Engineer: The target is cystatin-F from Epinephelus: MMGPKTLLLVSLLTVLAVTSAEGSQDGGPMVGTWRDISKMDPGPLQAVDSAVSFYNNMSNDIFIFKPLSITRAQMKVVEGALYAVDLDMTRTVCRKRDNNRDLSNCDVQPEGDDLHQTFQCHTEVWVIPWENKTMVRQFTCSS

The starting minibinder is: DEDEDEDDDEDFDLELMEDIRAVFKYFKKRHDPGKARAFYEFLMERFGLRKGSSFDRFLLSLL

Modelled complex:
Amino acid sequence: MMGPKTLLLVSLLTVLAVTSAEGSQDGGPMVGTWRDISKMDPGPLQAVDSAVSFYNNMSNDIFIFKPLSITRAQMKVVEGALYAVDLDMTRTVCRKRDNNRDLSNCDVQPEGDDLHQTFQCHTEVWVIPWENKTMVRQFTCSS
Amino acid sequence: DEDEDEDDDEDFDLELMEDIRAVFKYFKKRHDPGKARAFYEFLMERFGLRKGSSFDRFLLSLL
Repeated sequence: MMGPKTLLLVSLLTVLAVTSAEGSQDGGPMVGTWRDISKMDPGPLQAVDSAVSFYNNMSNDIFIFKPLSITRAQMKVVEGALYAVDLDMTRTVCRKRDNNRDLSNCDVQPEGDDLHQTFQCHTEVWVIPWENKTMVRQFTCSS
Repeated sequence: DEDEDEDDDEDFDLELMEDIRAVFKYFKKRHDPGKARAFYEFLMERFGLRKGSSFDRFLLSLL
């Protein structure tokens, strides 16, 4: 006789099996532990260069944004390095249409100007240096 | 007899060692010794590891 107790045991076992399978990944490239690293480390600095280019290519803004500051940098050892960076992105006076690719020549919009705007952003960048591969996995900003 | 060659001065934690081990297992499953060697060299440079150190020997044991 299949009573309610038997149904509960079967249901519990299936939930546990699904939970166990979800909690274990075998050698996936993104598994690992985040570790804080120096914001001045060449790794995250180079990753930010790629992420900023990615952001400006995807943005609908007519002006180019550039990094103002890095507030946190983290690294995870994967197939290569996965960098997580918190940074402030600020609008410059350079327009995308003018093909100004050198951000060092792009002044920040004047403080107090309606165009002066800074976003707090988070980006994750996967780098495999021996394959010359850089991939921006995430770039999100607060409005 | 558990001999530790303890002239090493690296302070790697167990979580980092397990993360590294998981990546090498991934390369072994894919039968990719060239990528495993490249990853070893990347770690040596990224963490400034000295050849012959305890951590160098750990990495070599995973190749």

Where do they meet?

Analyst: The binder's second and third helices cover target strand residues Met75, Val77 and Ala81, plus loops bearing Thr33, Arg35, Glu79 and Trp130. All structures and outcomes here are computed predictions, with nothing measured in a lab. Each variant is compared with the reference, the best design so far.

Engineer: Is serine in place of Asp19, with tyrosine in place of Phe39, an improvement or a regression? Asp19 touches target Gly32 and hydrogen-bonds to Thr33's backbone; Phe39 lies against target Val77 and Trp130.

Analyst: A large predicted regression, leaving no reliable pose. Serine may be too short for that bond, or tyrosine's hydroxyl may suit the greasy patch poorly.

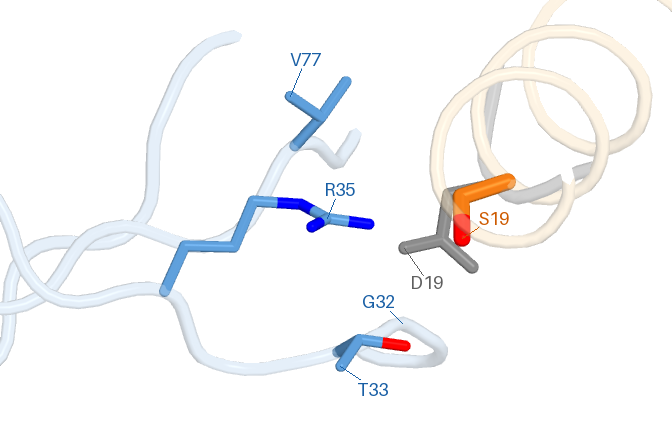
Serine (orange) in place of Asp19 (gray), overlaid on the reference pose, with target Gly32, Thr33, Arg35 and Val77 in blue. Each close-up shows one of several predicted models, with close polar atoms joined by dashes; the text counts only contacts that most of the models share.

Engineer: Is alanine in place of Asp3, a loop residue without lasting target contact, likely to make the binder stickier?

Analyst: No, predicted binding is unchanged. Alanine finds no partner either, probably explaining this, although binder Asp19 gains a salt bridge to target Arg35.

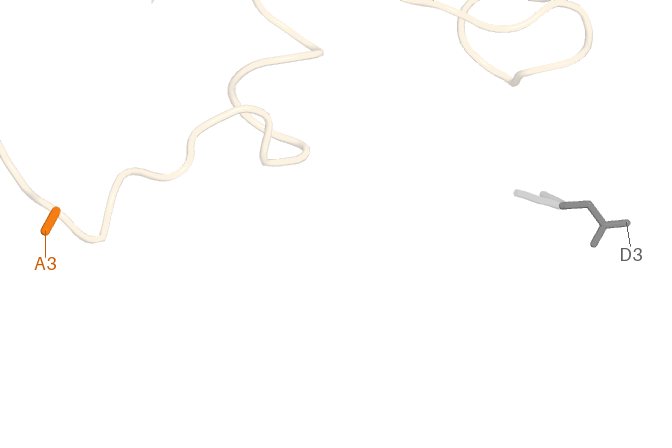
Alanine in place of Asp3, with no target residue nearby.

Engineer: Histidine in place of Asp19, leucine in place of both Phe27 and Phe42: good idea or bad? Besides Asp19's backbone bond, this involves Phe27's contact with target Glu79 and Phe42's with target Gly80, Ala81, Pro129 and Trp130.

Analyst: Bad idea; predicted binding drops sharply, and the pose becomes uncertain. Losing aromatic surface or the hydrogen bond could each be responsible.

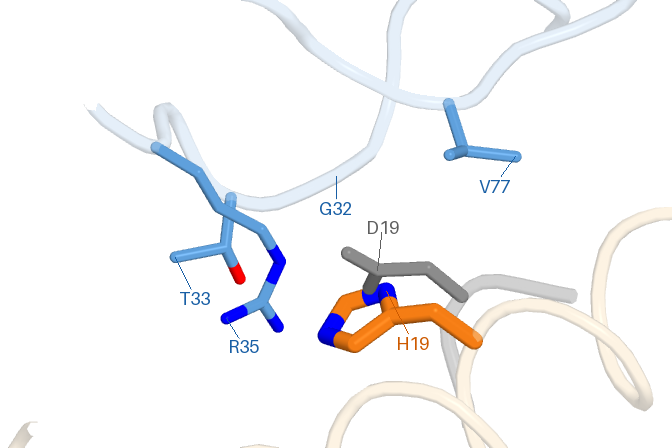
Histidine in place of Asp19, overlaid on the reference pose near target Gly32 and Thr33.

Engineer: What is the verdict on alanine in place of Val23 and tyrosine in place of Phe47? The originals touch target Val78 and Val77, respectively.

Analyst: Unfavourable; modelled binding goes down. Both contacts persist and others form, but binder Leu16 and Phe39 leave target Val77, suggesting poorer hydrophobic packing.

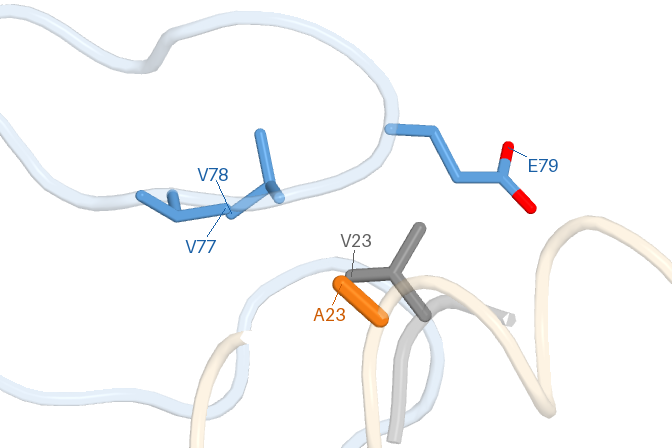
Alanine in place of Val23, beside target Val77, Val78 and Glu79.

Engineer: Which way does binding move with tryptophan in place of both Asp13 and Phe39, and histidine in place of Phe42? Asp13 salt-bridges target Arg35; both phenylalanines meet target Trp130.

Analyst: Steeply downward in the prediction, with no dependable pose. Lost charge pairing, crowding and added polarity are all plausible causes.

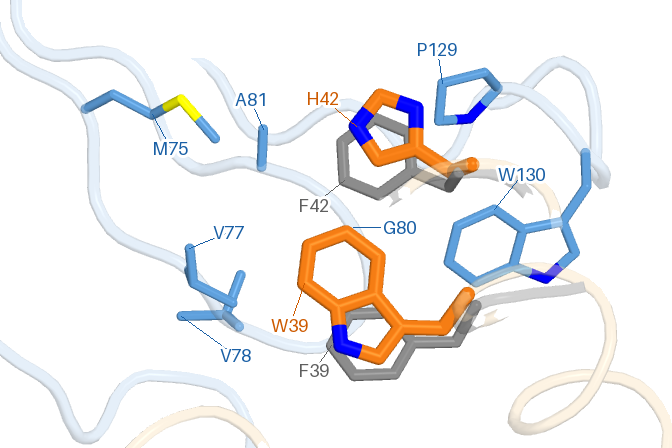
Histidine in place of Phe42 and tryptophan in place of Phe39, overlaid on the reference pose near target Val77 and Trp130.

Engineer: Improvement or regression: phenylalanine in place of Leu16, leucine in place of Phe27 and tyrosine in place of Phe47? On the target, Leu16 touches Arg35 and Val77, Phe27 touches Glu79, and Phe47 touches Val77.

Analyst: A predicted regression. The binder's placement is too uncertain for contacts to explain it.

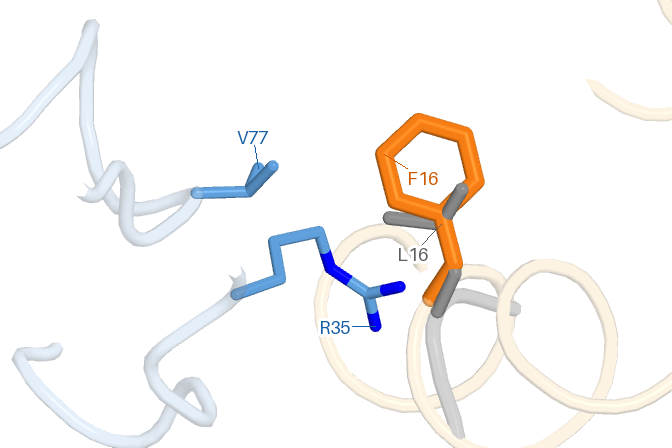
Phenylalanine in place of Leu16, near target Arg35 and Val77.

Engineer: Is the binder stickier with aspartate in place of Glu15 and tyrosine in place of Phe27? Glu15 grazes target Thr33; Phe27 rests on target Glu79.

Analyst: Yes, it is predicted stickier, and becomes the reference. The pose shifts: Asp15 meets target Thr33, Tyr27 meets target Trp130, and binder Tyr26 moves from target Gly27 to Glu79. Tyrosine may suit this partly aromatic, partly polar edge, but neither substitution is isolated.

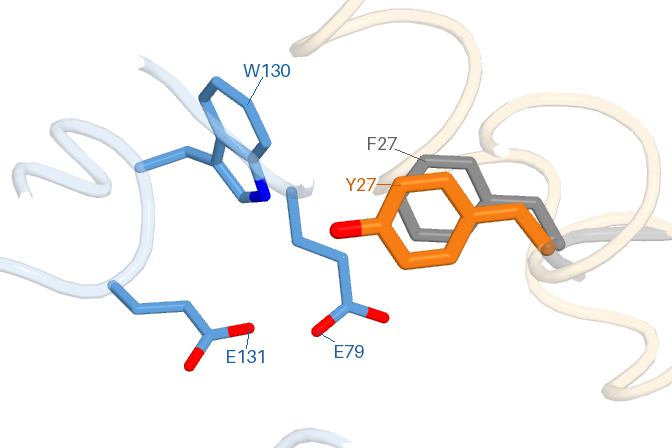
Tyrosine in place of Phe27, in the new pose beside target Glu79, Trp130 and Glu131.

Engineer: Good idea or bad: arginine in place of Tyr26, which now leans on target Glu79?

Analyst: Good idea; predicted affinity rises, and the reference takes on Arg26. It only brushes target Asp26 and Glu79, but that glutamate gains packing from binder Val23 and a salt bridge from binder Arg30. Positive charge probably suits this acidic neighbourhood.

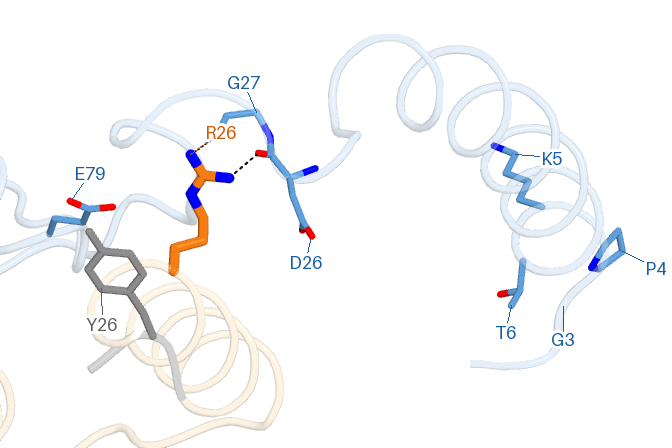
Arginine in place of Tyr26, with target residues including Asp26, Gly27 and Glu79.

Engineer: Your verdict on tyrosine in place of Phe12, a loop residue with no stable target contact?

Analyst: Neutral; computed binding is flat. Tyrosine stays unengaged too, so its hydroxyl presumably adds nothing.

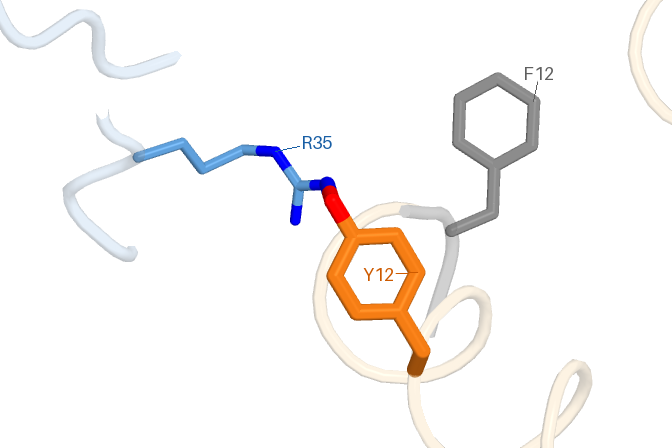
Tyrosine in place of Phe12, near target Arg35.

Engineer: Where do methionine in place of Leu16 and phenylalanine in place of Ile20 push binding? The originals sit against target Arg35 and Val77, respectively.

Analyst: Far downward in the prediction, with no trustworthy pose. A ring may crowd target Val77, though methionine could also contribute.

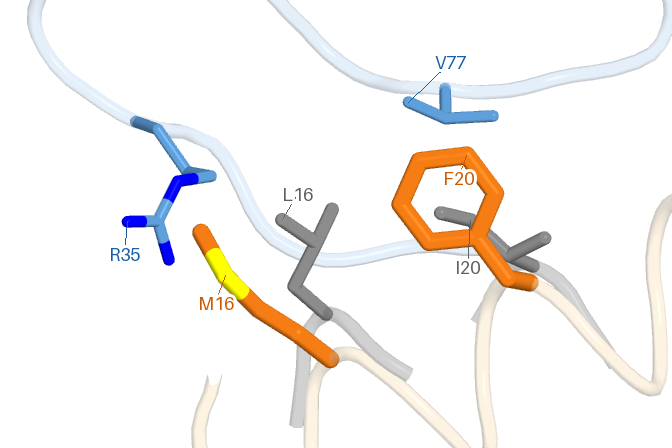
Methionine in place of Leu16 and phenylalanine in place of Ile20, overlaid on the reference pose near target Arg35 and Val77.

Engineer: Is lysine in place of Arg30, which pairs with target Glu79, an improvement or a regression?

Analyst: Neither; it is predicted on par. Lysine keeps the salt bridge, suggesting either positive side chain serves.

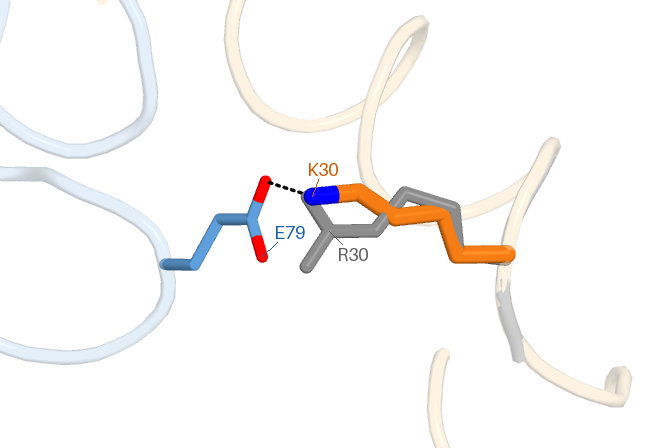
Lysine in place of Arg30, beside target Glu79.

Engineer: Does leucine in place of Ala38, which touches target Trp130, make the binder stickier?

Analyst: No, expect no change. Leucine keeps that contact while binder Leu43 loses target Val77, so the extra bulk seems to buy nothing.

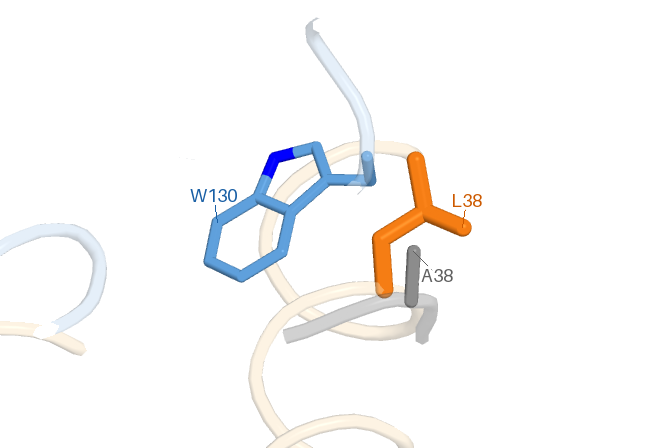
Leucine in place of Ala38, beside target Trp130.

Engineer: Leucine in place of Ile20, which sits on target Val77: good idea or bad?

Analyst: Bad idea; modelled binding drops. Leucine still reaches Val77, but binder Phe47 loses target Met75. Isoleucine's branching may support the surrounding packing better.

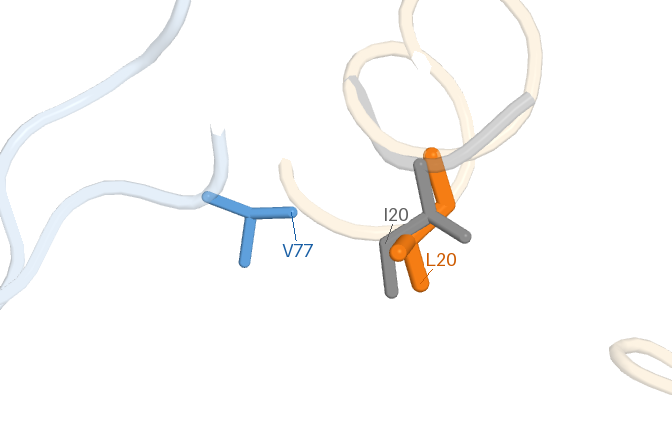
Leucine in place of Ile20, beside target Val77.

Engineer: How do you judge tyrosine in place of Leu16, which lies against target Arg35?

Analyst: Unfavourable; predicted binding falls. Tyrosine retains that contact and binder Val23 gains target Val77, but binder Asp19 loses target Gly32 and the Thr33 backbone bond. The ring may nudge that loop away.

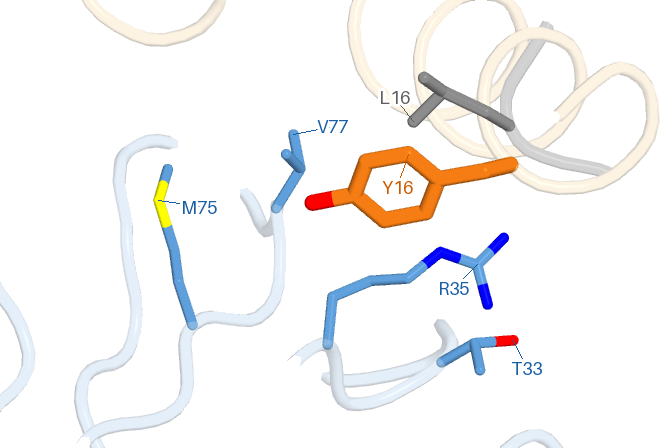
Tyrosine in place of Leu16, among target Thr33, Arg35, Met75 and Val77.

Engineer: Which way does binding go with arginine in place of Ala22, glycine in place of Ala38 and tryptophan in place of Phe42? Ala22 has no steady partner, Ala38 touches target Trp130, and Phe42 covers target Ala81, Pro129 and Trp130.

Analyst: Nowhere; predicted binding stays put. On the target, Arg22 skims Val31 and Gly32, Gly38 hardly reaches Trp130, and Trp42 adds Gly80 to the old contacts. Binder Leu43 loses target Val77. Gains and losses may cancel.

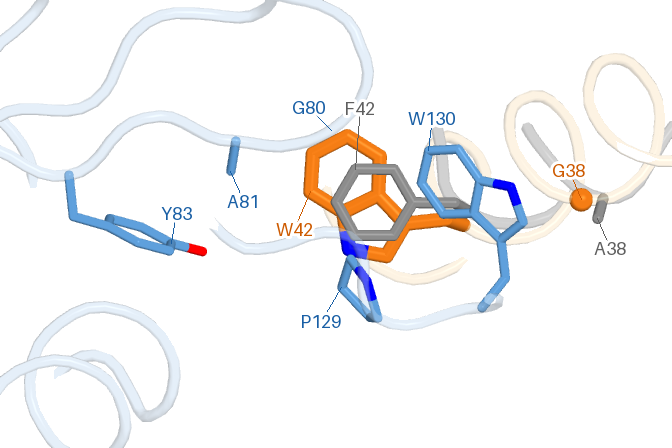
Tryptophan in place of Phe42 and glycine in place of Ala38, near target Gly80, Ala81, Pro129 and Trp130.

Engineer: Improvement or regression: isoleucine in place of Lys35 and tyrosine in place of Ala38? The originals contact target Glu131 and Trp130, respectively.

Analyst: A large predicted regression, without a credible pose. Removing positive charge beside the glutamate may hurt, or tyrosine may be too big where leucine fits.

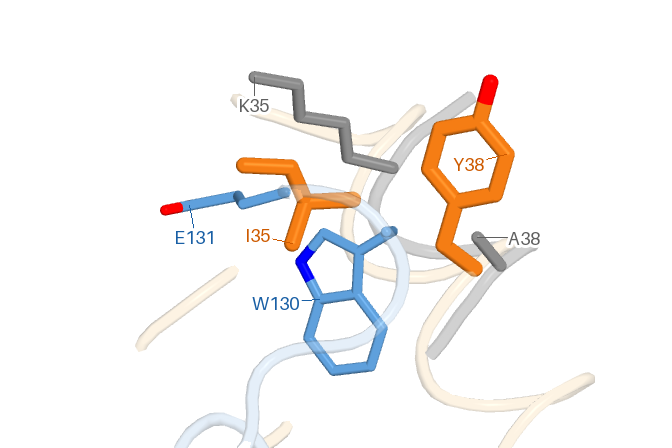
Isoleucine in place of Lys35 and tyrosine in place of Ala38, near target Trp130 and Glu131.

Engineer: Is the binder stickier with arginine in place of both Glu18 and Ala22, plus lysine in place of Glu45? None of the originals consistently contacts the target.

Analyst: Yes, it is predicted stickier, and all three join the reference. Arg18 hydrogen-bonds to target Thr33 and Arg22 to target Val31's backbone, while Lys45 stays free. The new bonds or the binder's reduced negative charge may help; no single substitution can be credited.

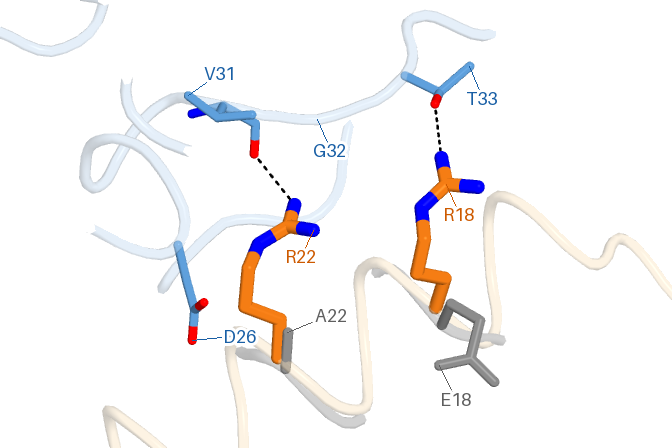
Arginine in place of both Ala22 and Glu18, near target Asp26, Val31, Gly32 and Thr33.

Engineer: Good idea or bad: phenylalanine in place of Leu16 and isoleucine in place of Tyr27? Leu16 touches target Arg35; Tyr27 lies against target Glu79 and Trp130 and hydrogen-bonds to Trp130 and Glu131.

Analyst: Bad idea; computed binding drops. Phe16 adds target Val77, which binder Ile20 and Leu43 lose, and Ile27 merely grazes target Glu79. Lost hydrogen bonds and packing probably outweigh the gains, including binder Lys35's salt bridge to target Glu131.

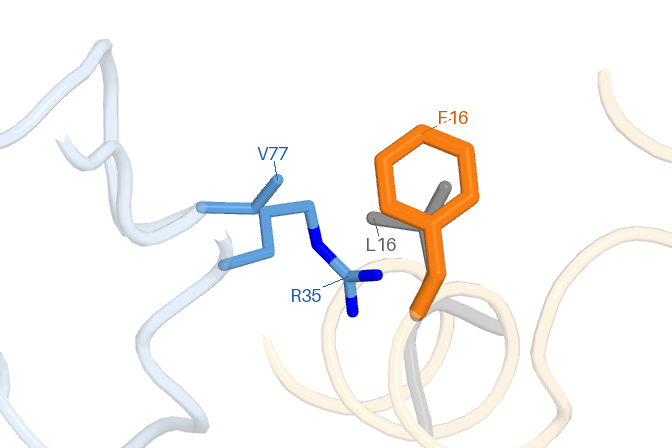
Phenylalanine in place of Leu16, beside target Arg35 and Val77.

Engineer: What is the verdict on arginine in place of Ile20 and threonine in place of Phe42? Ile20 meets target Val77; Phe42 covers target Gly80, Ala81, Pro129 and Trp130.

Analyst: Strongly unfavourable; predicted binding plunges, with no settled pose. Charge against valine and the loss of a broad ring could each spoil hydrophobic packing.

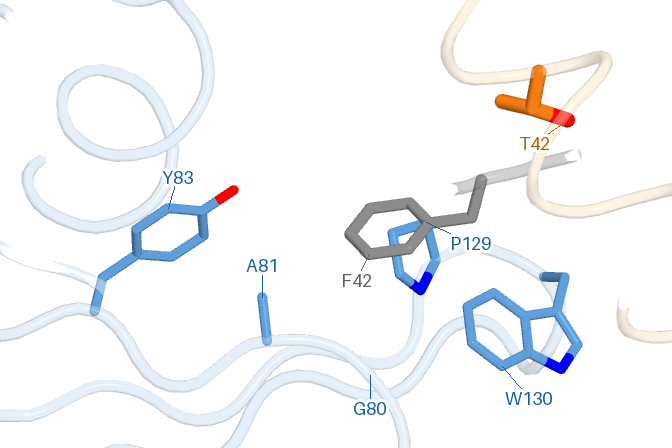
Threonine in place of Phe42, overlaid on the reference pose near target Gly80, Ala81, Pro129 and Trp130.

Engineer: Which design comes out best?

Analyst: The one carrying Asp15, Arg18, Arg22, Arg26, Tyr27 and Lys45, predicted to bind far better than the start: DEDEDEDDDEDFDLDLMRDIRRVFKRYKKRHDPGKARAFYEFLMKRFGLRKGSSFDRFLLSLL

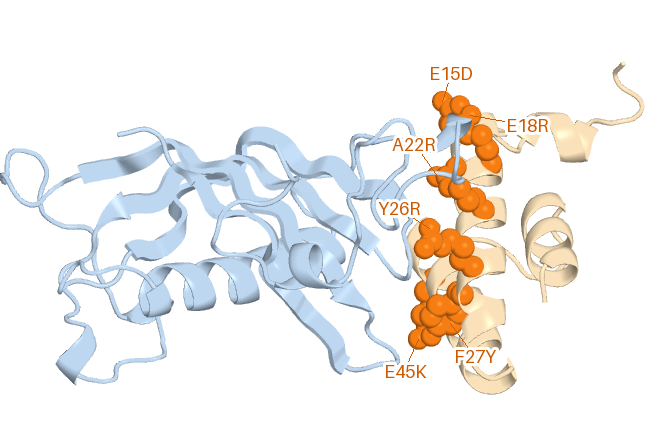
The final complex, with the target pale blue, the binder pale orange and substituted side chains as orange spheres.

Engineer: What does this target want from a binder?

Analyst: The predictions favour a closely fitted hydrophobic centre: binder Ile20, Leu43 and Phe47 on target Val77, binder Val23 on target Val78, and aromatic rings at binder positions 39 and 42 against target Trp130.

Around it, they favour polar partners. Binder Arg18, Asp19 and Arg22 hydrogen-bond to the target's Val31 to Thr33 loop, and binder Tyr27 to target Trp130 and Glu131. Positive side chains at binder positions 26 and 30 suit the area around target Glu79, while binder Asp13 and Arg46 pair with target Arg35 and Asp41, respectively.

They disfavour aromatic rings at binder position 16 and even leucine at 20. Replacing binder Asp19 or Phe39, or shrinking Phe42, also looks risky, though that evidence comes only from combined substitutions.